# Substitutions in a minibinder against centromere protein X

The target was centromere protein X from Percomorphaceae.

Target sequence: MTSEINDQSLRRAPCFSHSGENMAEKDAEIRFKKETISKLLSSFFKEDKTRLSGDAVLLMAEMLKVFVQEAAVRSQKQADTEDCDQVDVEHFEKILPQLLLDF

Starting binder sequence: SELEYLEELAEIAKEDPEKAKKIAESHGSPPEGKAFFAFFMLVASADSEEGIISFAKKFGEKFGVDMDAILKSS

A model of the two together, with the target as the first chain:
């Protein structure tokens, strides 16, 4: 059941479902607030968020924005190569390992 | 909201990272959310402020983002 949600969920939950016009809409970029990033980092370090400077939080937020945008672009290109109208989990899974290894 | 979604996954990941990964992969998440979580976990594993900053500068070189400019503008 969990593997069957890719097509219908993406078409019915249009968070970023503008497949044909996504490139024209990139000027309205996804932006992650510093407070959100700071909370998430504090959660993973378990101790306290006071050990993280604003510099680390700013850079993390910028990296996440850029990485998510690049992953979306590469997933769309993969879907186009397979003649799919919508991006789904399989396209993401094909590009993600390569993107992560570039680091 | 994305904050609430990410906070819930982060709490689960503290106790059972594999469960959080499966939730992010299987439940209605847009591809951007899945990428966010996977990348966030990778960078957070540096487990230090200096590690995160060093990673970010290498990232900026690969993706054409001047991280030093980001820091100076704040």
């Amino acid at each position: 059941m969990t593997s069957e949600i890719n097509d219908q969920s993406l078409r019915r939950a249009p968070c970023f479902s503008h497949s044909g016009e996504n490139m024209a809409e990139k000027d309205a970029e996804i932006r992650f607030k510093k407070e959100t990033i700071s909370k998430l980092l504090s959660s993973f370090f378990k101790e306290d968020k006071t050990r993280l400077s604003g510099d680390a939080v700013l850079l993390m937020a910028e990296m996440l924005k850029v990485f998510v945008q690049e992953a979306a672009v590469r997933s769309q290109k993969q879907a186009d190569t397979e003649d799919c109208d919508q991006v789904d989990v399989e396209h993401f899974e094909k590009i993600l390992p390569q993107l992560l290894l570039d680091f | 909201s994305e904050l609430e979604y990410l906070e819930e996954l982060a709490e689960i990941a503290k106790e059972d990272p594999e469960k959080a990964k499966k939730i992010a992969e299987s439940h209605g998440s847009p591809p951007e959310g899945k990428a966010f979580f996977a990348f966030f976990m990778l960078v957070a594993s540096a487990d230090s402020e200096e590690g995160i900053i060093s990673f970010a500068k290498k990232f900026g070189e690969k993706f054409g983002v001047d991280m030093d400019a980001i820091l100076k503008s704040s």

Every structure and outcome described here was predicted, and none was measured.

## 1. E2L/P31E/V43F/M67F

In the starting binder, which served as the first reference, V43 lay against target M60 and M63, and M67 against target L59 and E62. Binder P31 grazed target F92, while E2 had no regular partner. The mutant scored below the reference and was dropped. It could not be placed reliably on the target. The two phenylalanines may have crowded sites that were already filled, but no substitution was tested alone.

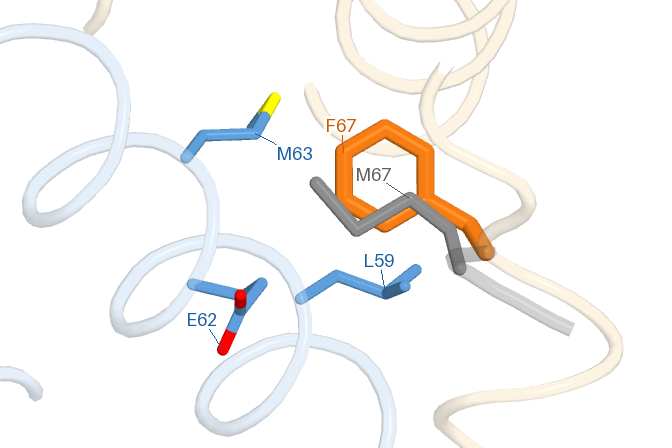
Binder M67F beside target L59, E62 and M63, with the old side chain in gray, the new one in orange and target residues in blue. These views use one predicted model apiece and draw its polar contacts as dashes; some don't hold up in repeat predictions, and the text doesn't count them.

## 2. S26F

S26 sat in a binder loop and made no lasting contact with the target. Predicted affinity decreased with phenylalanine there, so serine stayed. The binding geometry became uncertain, and the contacts did not explain why. A large hydrophobic side chain may have suited the loop poorly.

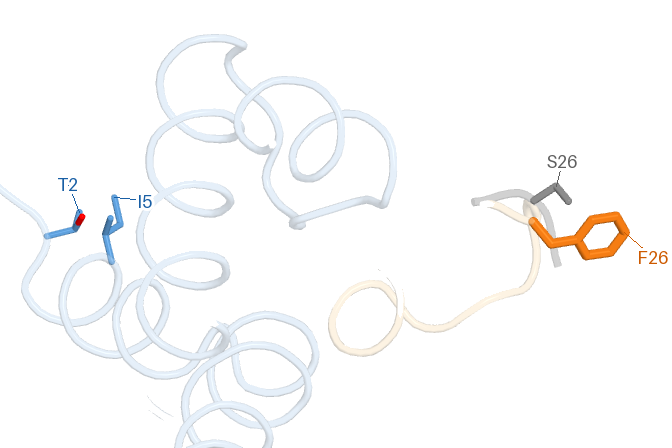
Binder S26F, shown with target T2 and I5.

## 3. A13Q/K34L/A35E/M41I

On binder helix 3, K34 touched target F92, A35 faced target F67, V68 and F92, and M41 met target F44. A13, on binder helix 1, had no consistent contact. The calculation strongly disfavored this mutant, and it was set aside. No dependable complex emerged. A35E was a plausible cause, since burying a carboxylate among hydrophobic side chains is costly, although the other substitutions could have contributed.

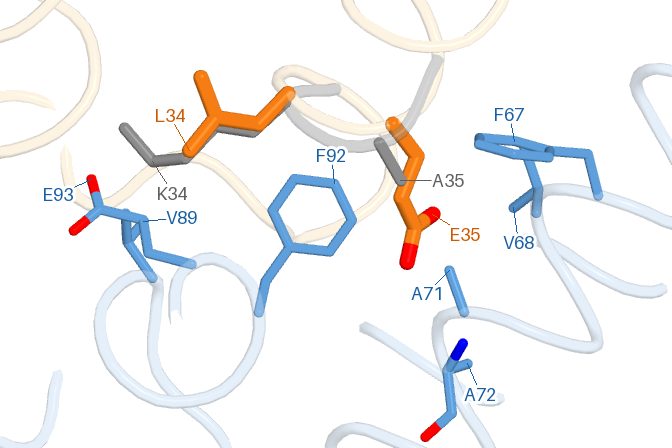
Binder A35E and K34L near target F67, V68, F92 and E93.

## 4. P30R/K34Y/F39L/A56L

Binder F39, on helix 3, nestled among target M63, L64, F67 and F103, and A56, on helix 4, met target L59 and M63. Binder K34 touched target F92, and P30 had no stable partner. By the model, the mutant was far less likely to bind, so the starting design remained the reference. The new interface was unresolved. Removing the ring at position 39 may have left a gap, and enlarging position 56 may have caused crowding, but these effects could not be separated.

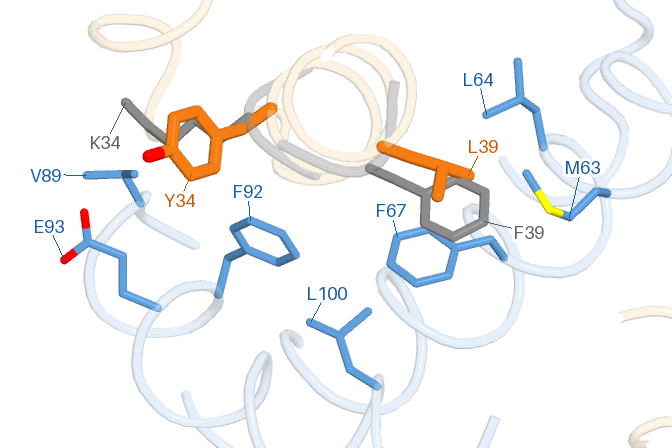
Binder F39L and K34Y with target M63, L64, F67 and F92.

## 5. L42F

L42, on binder helix 3, only brushed target L100. The mutant scored about level with the reference and was not adopted. F42 found no steady partner, while binder P17 gained a contact with target F44. Extra hydrophobic bulk at position 42 apparently had little to rest against.

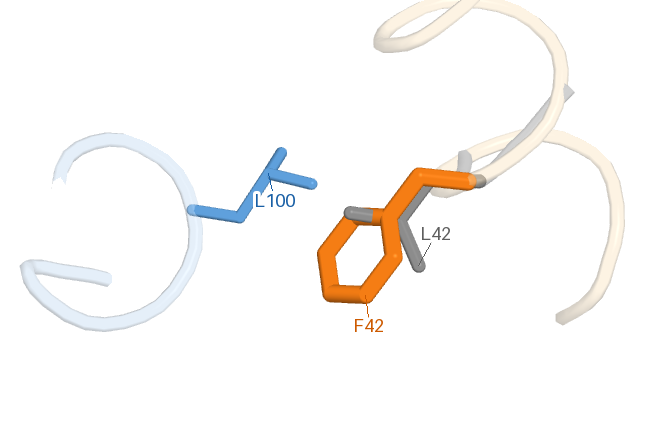
Binder L42F next to target L100.

## 6. F59L

The ring of F59, on binder helix 4, rested against target M63, V66, F67 and F103. With leucine in its place, the design was expected to be a much weaker binder and was discarded. The model settled on no clear binding mode. Because leucine is also hydrophobic, the result suggested that this patch needed the size or flat aromatic face of phenylalanine.

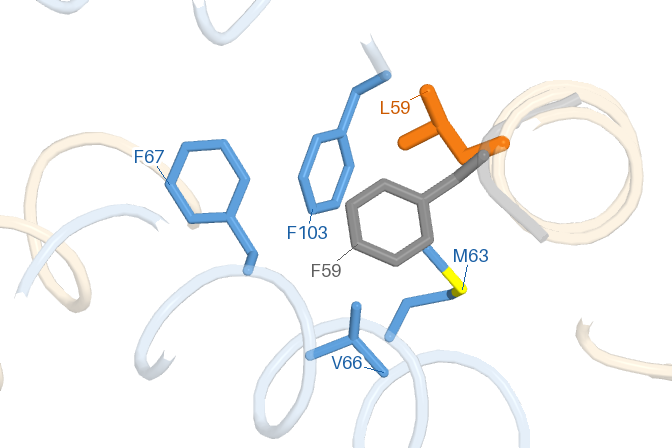
Binder F59L among target M63, V66, F67 and F103.

## 7. A35L/F40T/L42K/F63Q

On binder helix 3, A35 faced target F67, V68 and F92, F40 touched target L40, L41, F44, M60 and L64, and L42 skimmed target L100. F63, on binder helix 4, contacted target V66, E70, L99 and F103. Predicted affinity increased, and the mutant became the reference with all four substitutions.

L35 kept target F67 and F92 and reached A71 and L96. T40 retained the old partners except target L64. K42 hydrogen-bonded to the backbone of target L100 and leaned on target F103, while Q63 still met target V66 and F103. Binder A38, F39 and A44 picked up target L100, M60 and F44, respectively, whereas binder E32, K34 and F55 lost target V68, F92 and F103. Fuller packing by leucine and the new hydrogen bond were both plausible benefits, but the gain could be assigned only to the set.

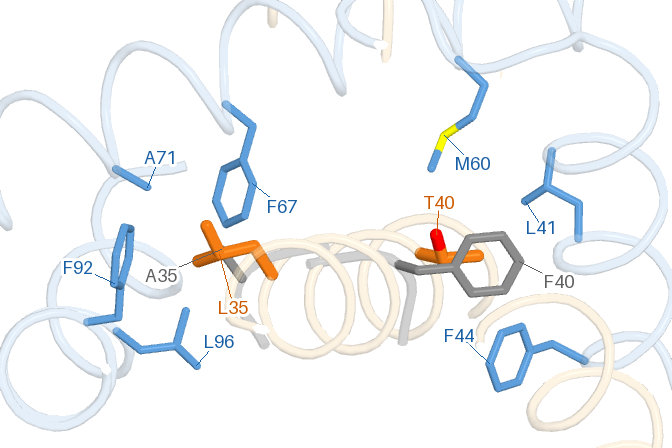
Binder F40T and A35L with target L41, F44, M60, F67, A71, F92 and L96.

## 8. L3D

L3, near the start of binder helix 1, had no persistent contact with the target. The mutant scored far above the reference and replaced it. D3 lay against target K33, and binder I52 gained target L41. Trading an unengaged hydrophobic side chain for a negative charge beside a lysine probably improved the electrostatic match, although no salt bridge was modelled between them.

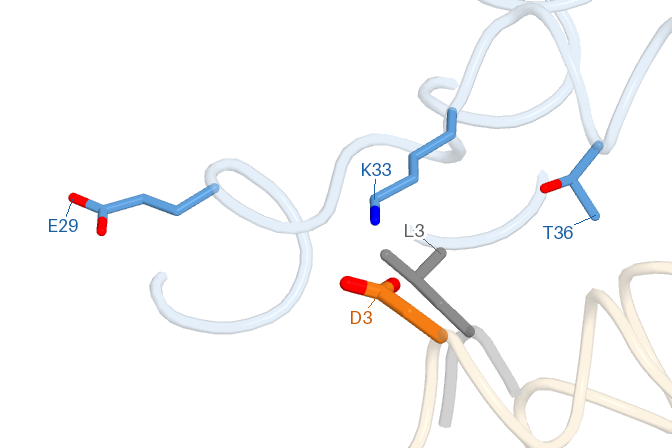
Binder L3D near target E29, K33 and T36.

## 9. P31K/L35Y/F39Y/I52A

In the new reference, binder P31 touched target F16, V89 and F92, and L35 sat among target F67, V68, A71 and F92. Binder F39 met target M60, M63, L64 and F67, and I52 met target L41 and F45. The combination was heavily disfavored by the calculation and was not kept. Its position on the target was uncertain. The tyrosines may have forced hydroxyl groups into nonpolar sites while I52A removed packing, but their shares were unknown.

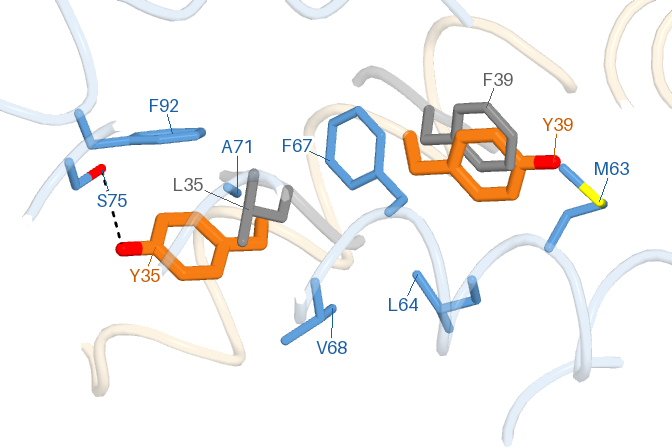
Binder L35Y and F39Y facing target M63, L64, F67, V68, A71 and F92.

## 10. I53W

I53, on binder helix 4, contacted target A56 and L59. Tryptophan made the design less likely to bind, by the model, and isoleucine was retained. W53 kept target L59 but exchanged A56 for D55. Binder P17, D47 and M67 gained target F44, K46 and M63, respectively, and binder V65 lost target E62. The large ring probably fitted this spot less well than isoleucine, and the added contacts did not compensate.

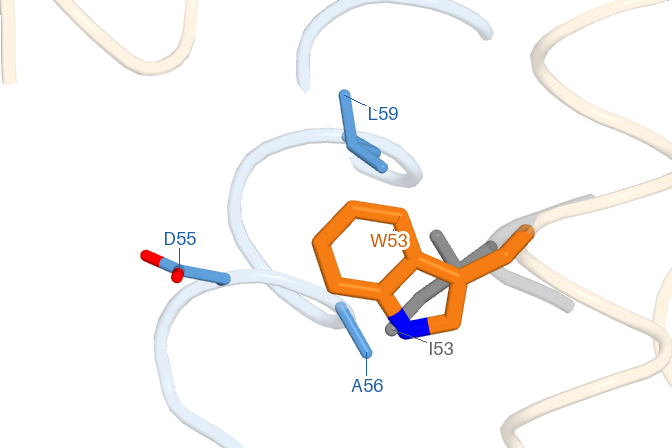
Binder I53W beside target D55, A56 and L59.

## 11. L35D

Binder L35 occupied the hydrophobic patch formed by target F67, V68, A71 and F92. Predicted affinity decreased sharply with aspartate, leaving the reference unchanged. No trustworthy complex was obtained. This substitution isolated position 35, where a short, charged side chain probably both lost packing and paid a penalty for leaving water.

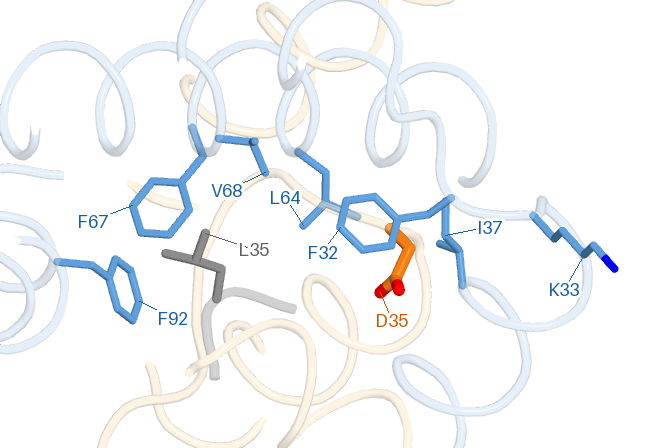
Binder L35D laid onto the earlier design's pose, with target F32, K33, I37, L64, F67, V68 and F92.

## 12. L6T/K14N/L35Y/F39V

On binder helix 1, L6 touched target F32, and K14 lightly met target K39 and S43. Binder L35 and F39 covered the adjoining hydrophobic patches around target F67. The mutant scored far below the reference and was abandoned. Its contacts could not be assigned with confidence. Tyrosine may have been too large or polar at position 35 and valine too short at 39, though the helix 1 substitutions could also have mattered.

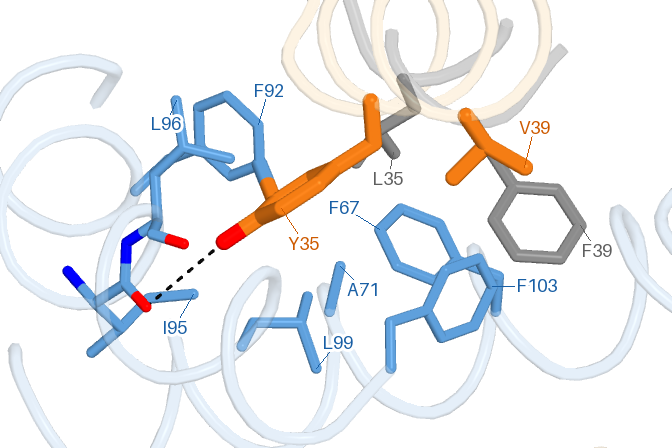
Binder L35Y and F39V with target F67, A71, F92, L96 and F103.

## 13. E11Q/L35K/F39H/S48A

Binder E11 formed a salt bridge with target K39, and S48, in a binder loop, just reached target F45. Binder L35 and F39 lay on the nonpolar surface that included target M63, L64, F67 and F92. The model predicted a much weaker binder, and none of the substitutions was carried forward. There was no well-defined bound arrangement. Polar side chains at positions 35 and 39 and the lost charge at 11 were all possible causes.

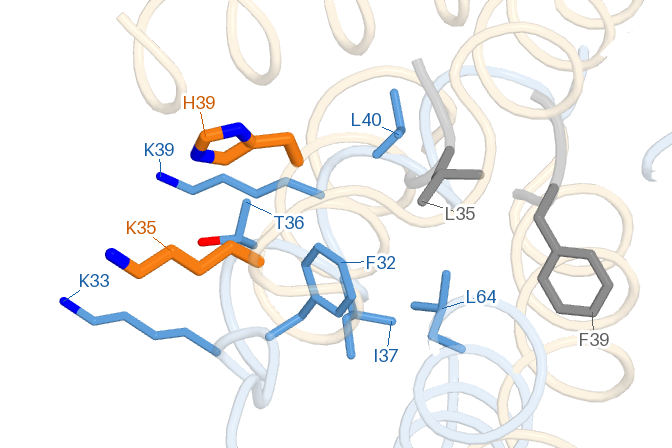
Binder L35K and F39H superimposed on the earlier design's pose, with target F32, I37, L40 and L64.

## 14. G28E

G28, in the binder loop before helix 3, made only glancing contact with target E93. The calculation favored the mutant, which became the reference. E28 itself had no steady target partner, but binder H27 now lay against target V89 and E90, and binder K34 reached target V89. The benefit was probably indirect, with the loss of a flexible glycine settling the loop so that nearby residues could engage.

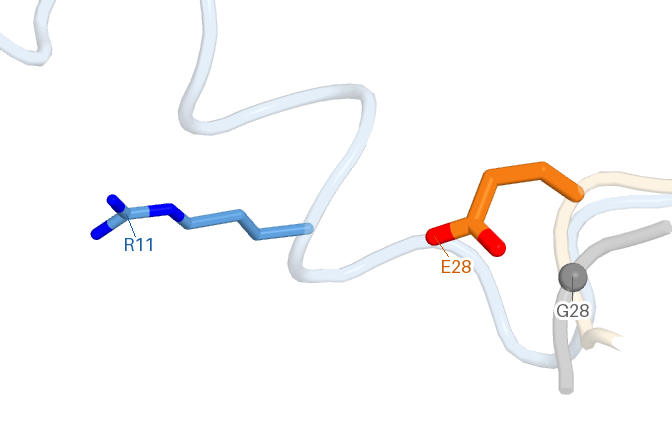
Binder G28E, shown with target R11.

## 15. S29E

S29, the next residue in the same binder loop, grazed target V89. With glutamate there, binding was far less likely according to the model, and serine was kept. E29 made no lasting contact, and the H27 and K34 contacts gained in mutant 14 disappeared. Binder L6 and A13 picked up target T36 and F44, respectively. The larger, charged side chain may have pushed the loop out of its useful arrangement.

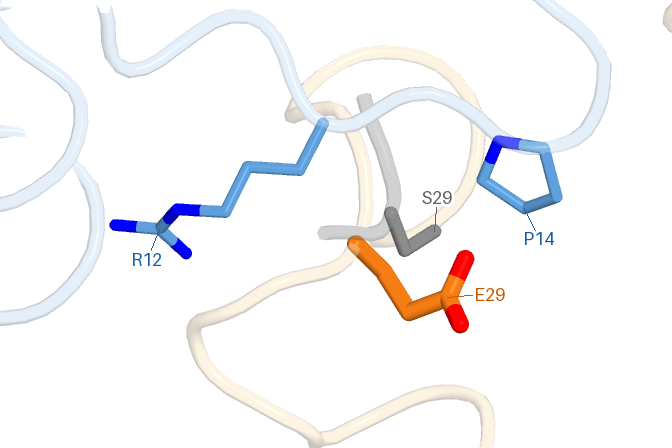
Binder S29E, shown with target R12 and P14.

## 16. F59K

In the reference, binder F59 pressed against target M63, V66 and F103. Lysine produced a large decrease in predicted affinity and was rejected. K59 still touched target M63 and F103 and hydrogen-bonded to the F103 backbone, but lost target V66. Binder V43 and Q63 lost target M63 and F103, respectively, while binder M67 and F39 gained them. As with F59L, the missing ring was the likely problem, and a hydrogen bond did not make up for it.

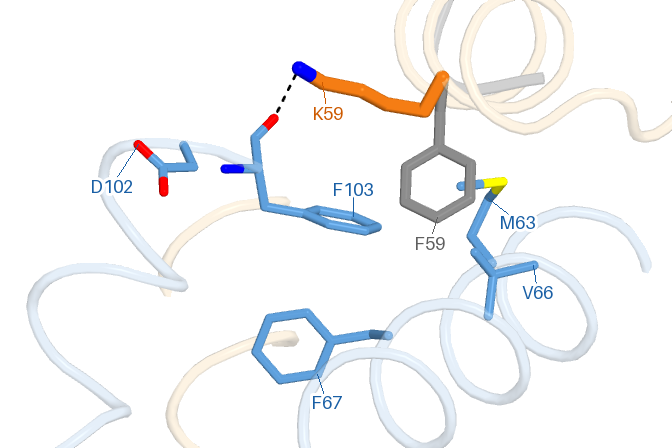
Binder F59K among target M63, V66, F67, D102 and F103.

## The final design and what the predictions favored

Mutant 14 was the best design overall. It carried L3D/G28E/A35L/F40T/L42K/F63Q, scored far above the starting binder and had a confidently predicted interface.

Final binder sequence: SEDEYLEELAEIAKEDPEKAKKIAESHESPPEGKLFFAFTMKVASADSEEGIISFAKKFGEKQGVDMDAILKSS

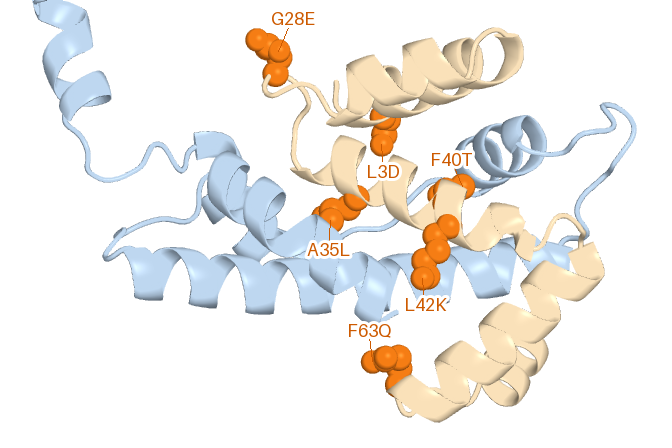
The whole final complex, with the target in pale blue, the binder in pale orange and side chains that differ from the start as orange spheres.

The predictions favored a hydrophobic center on binder helices 3 and 4. L35 covered target F67, V68, A71 and F92, F39 covered target M60, M63, L64 and F67, and F59 covered target M63, V66 and F103. Binder F36, V43, I52, I53 and A56 extended this surface. Single substitutions supported leucine over aspartate at 35, isoleucine over tryptophan at 53, and phenylalanine over leucine or lysine at 59. Every mutant that replaced F39 fared much worse, though always alongside other changes.

Around that center, the predictions favored polar side chains. On binder helix 1, acidic residues faced target lysines, with D3 beside target K33, and E7 and E11 forming salt bridges to target K39. Binder K42 hydrogen-bonded to the backbone of target L100, and binder E49 to target S53. Glutamate at binder position 28 helped, apparently by positioning H27 and K34 near target V89.

The changes to avoid, by the model, were charges in the hydrophobic center, loss of the ring at binder position 59 and probably 39, excess bulk at 53, and the loop substitutions S26F and S29E.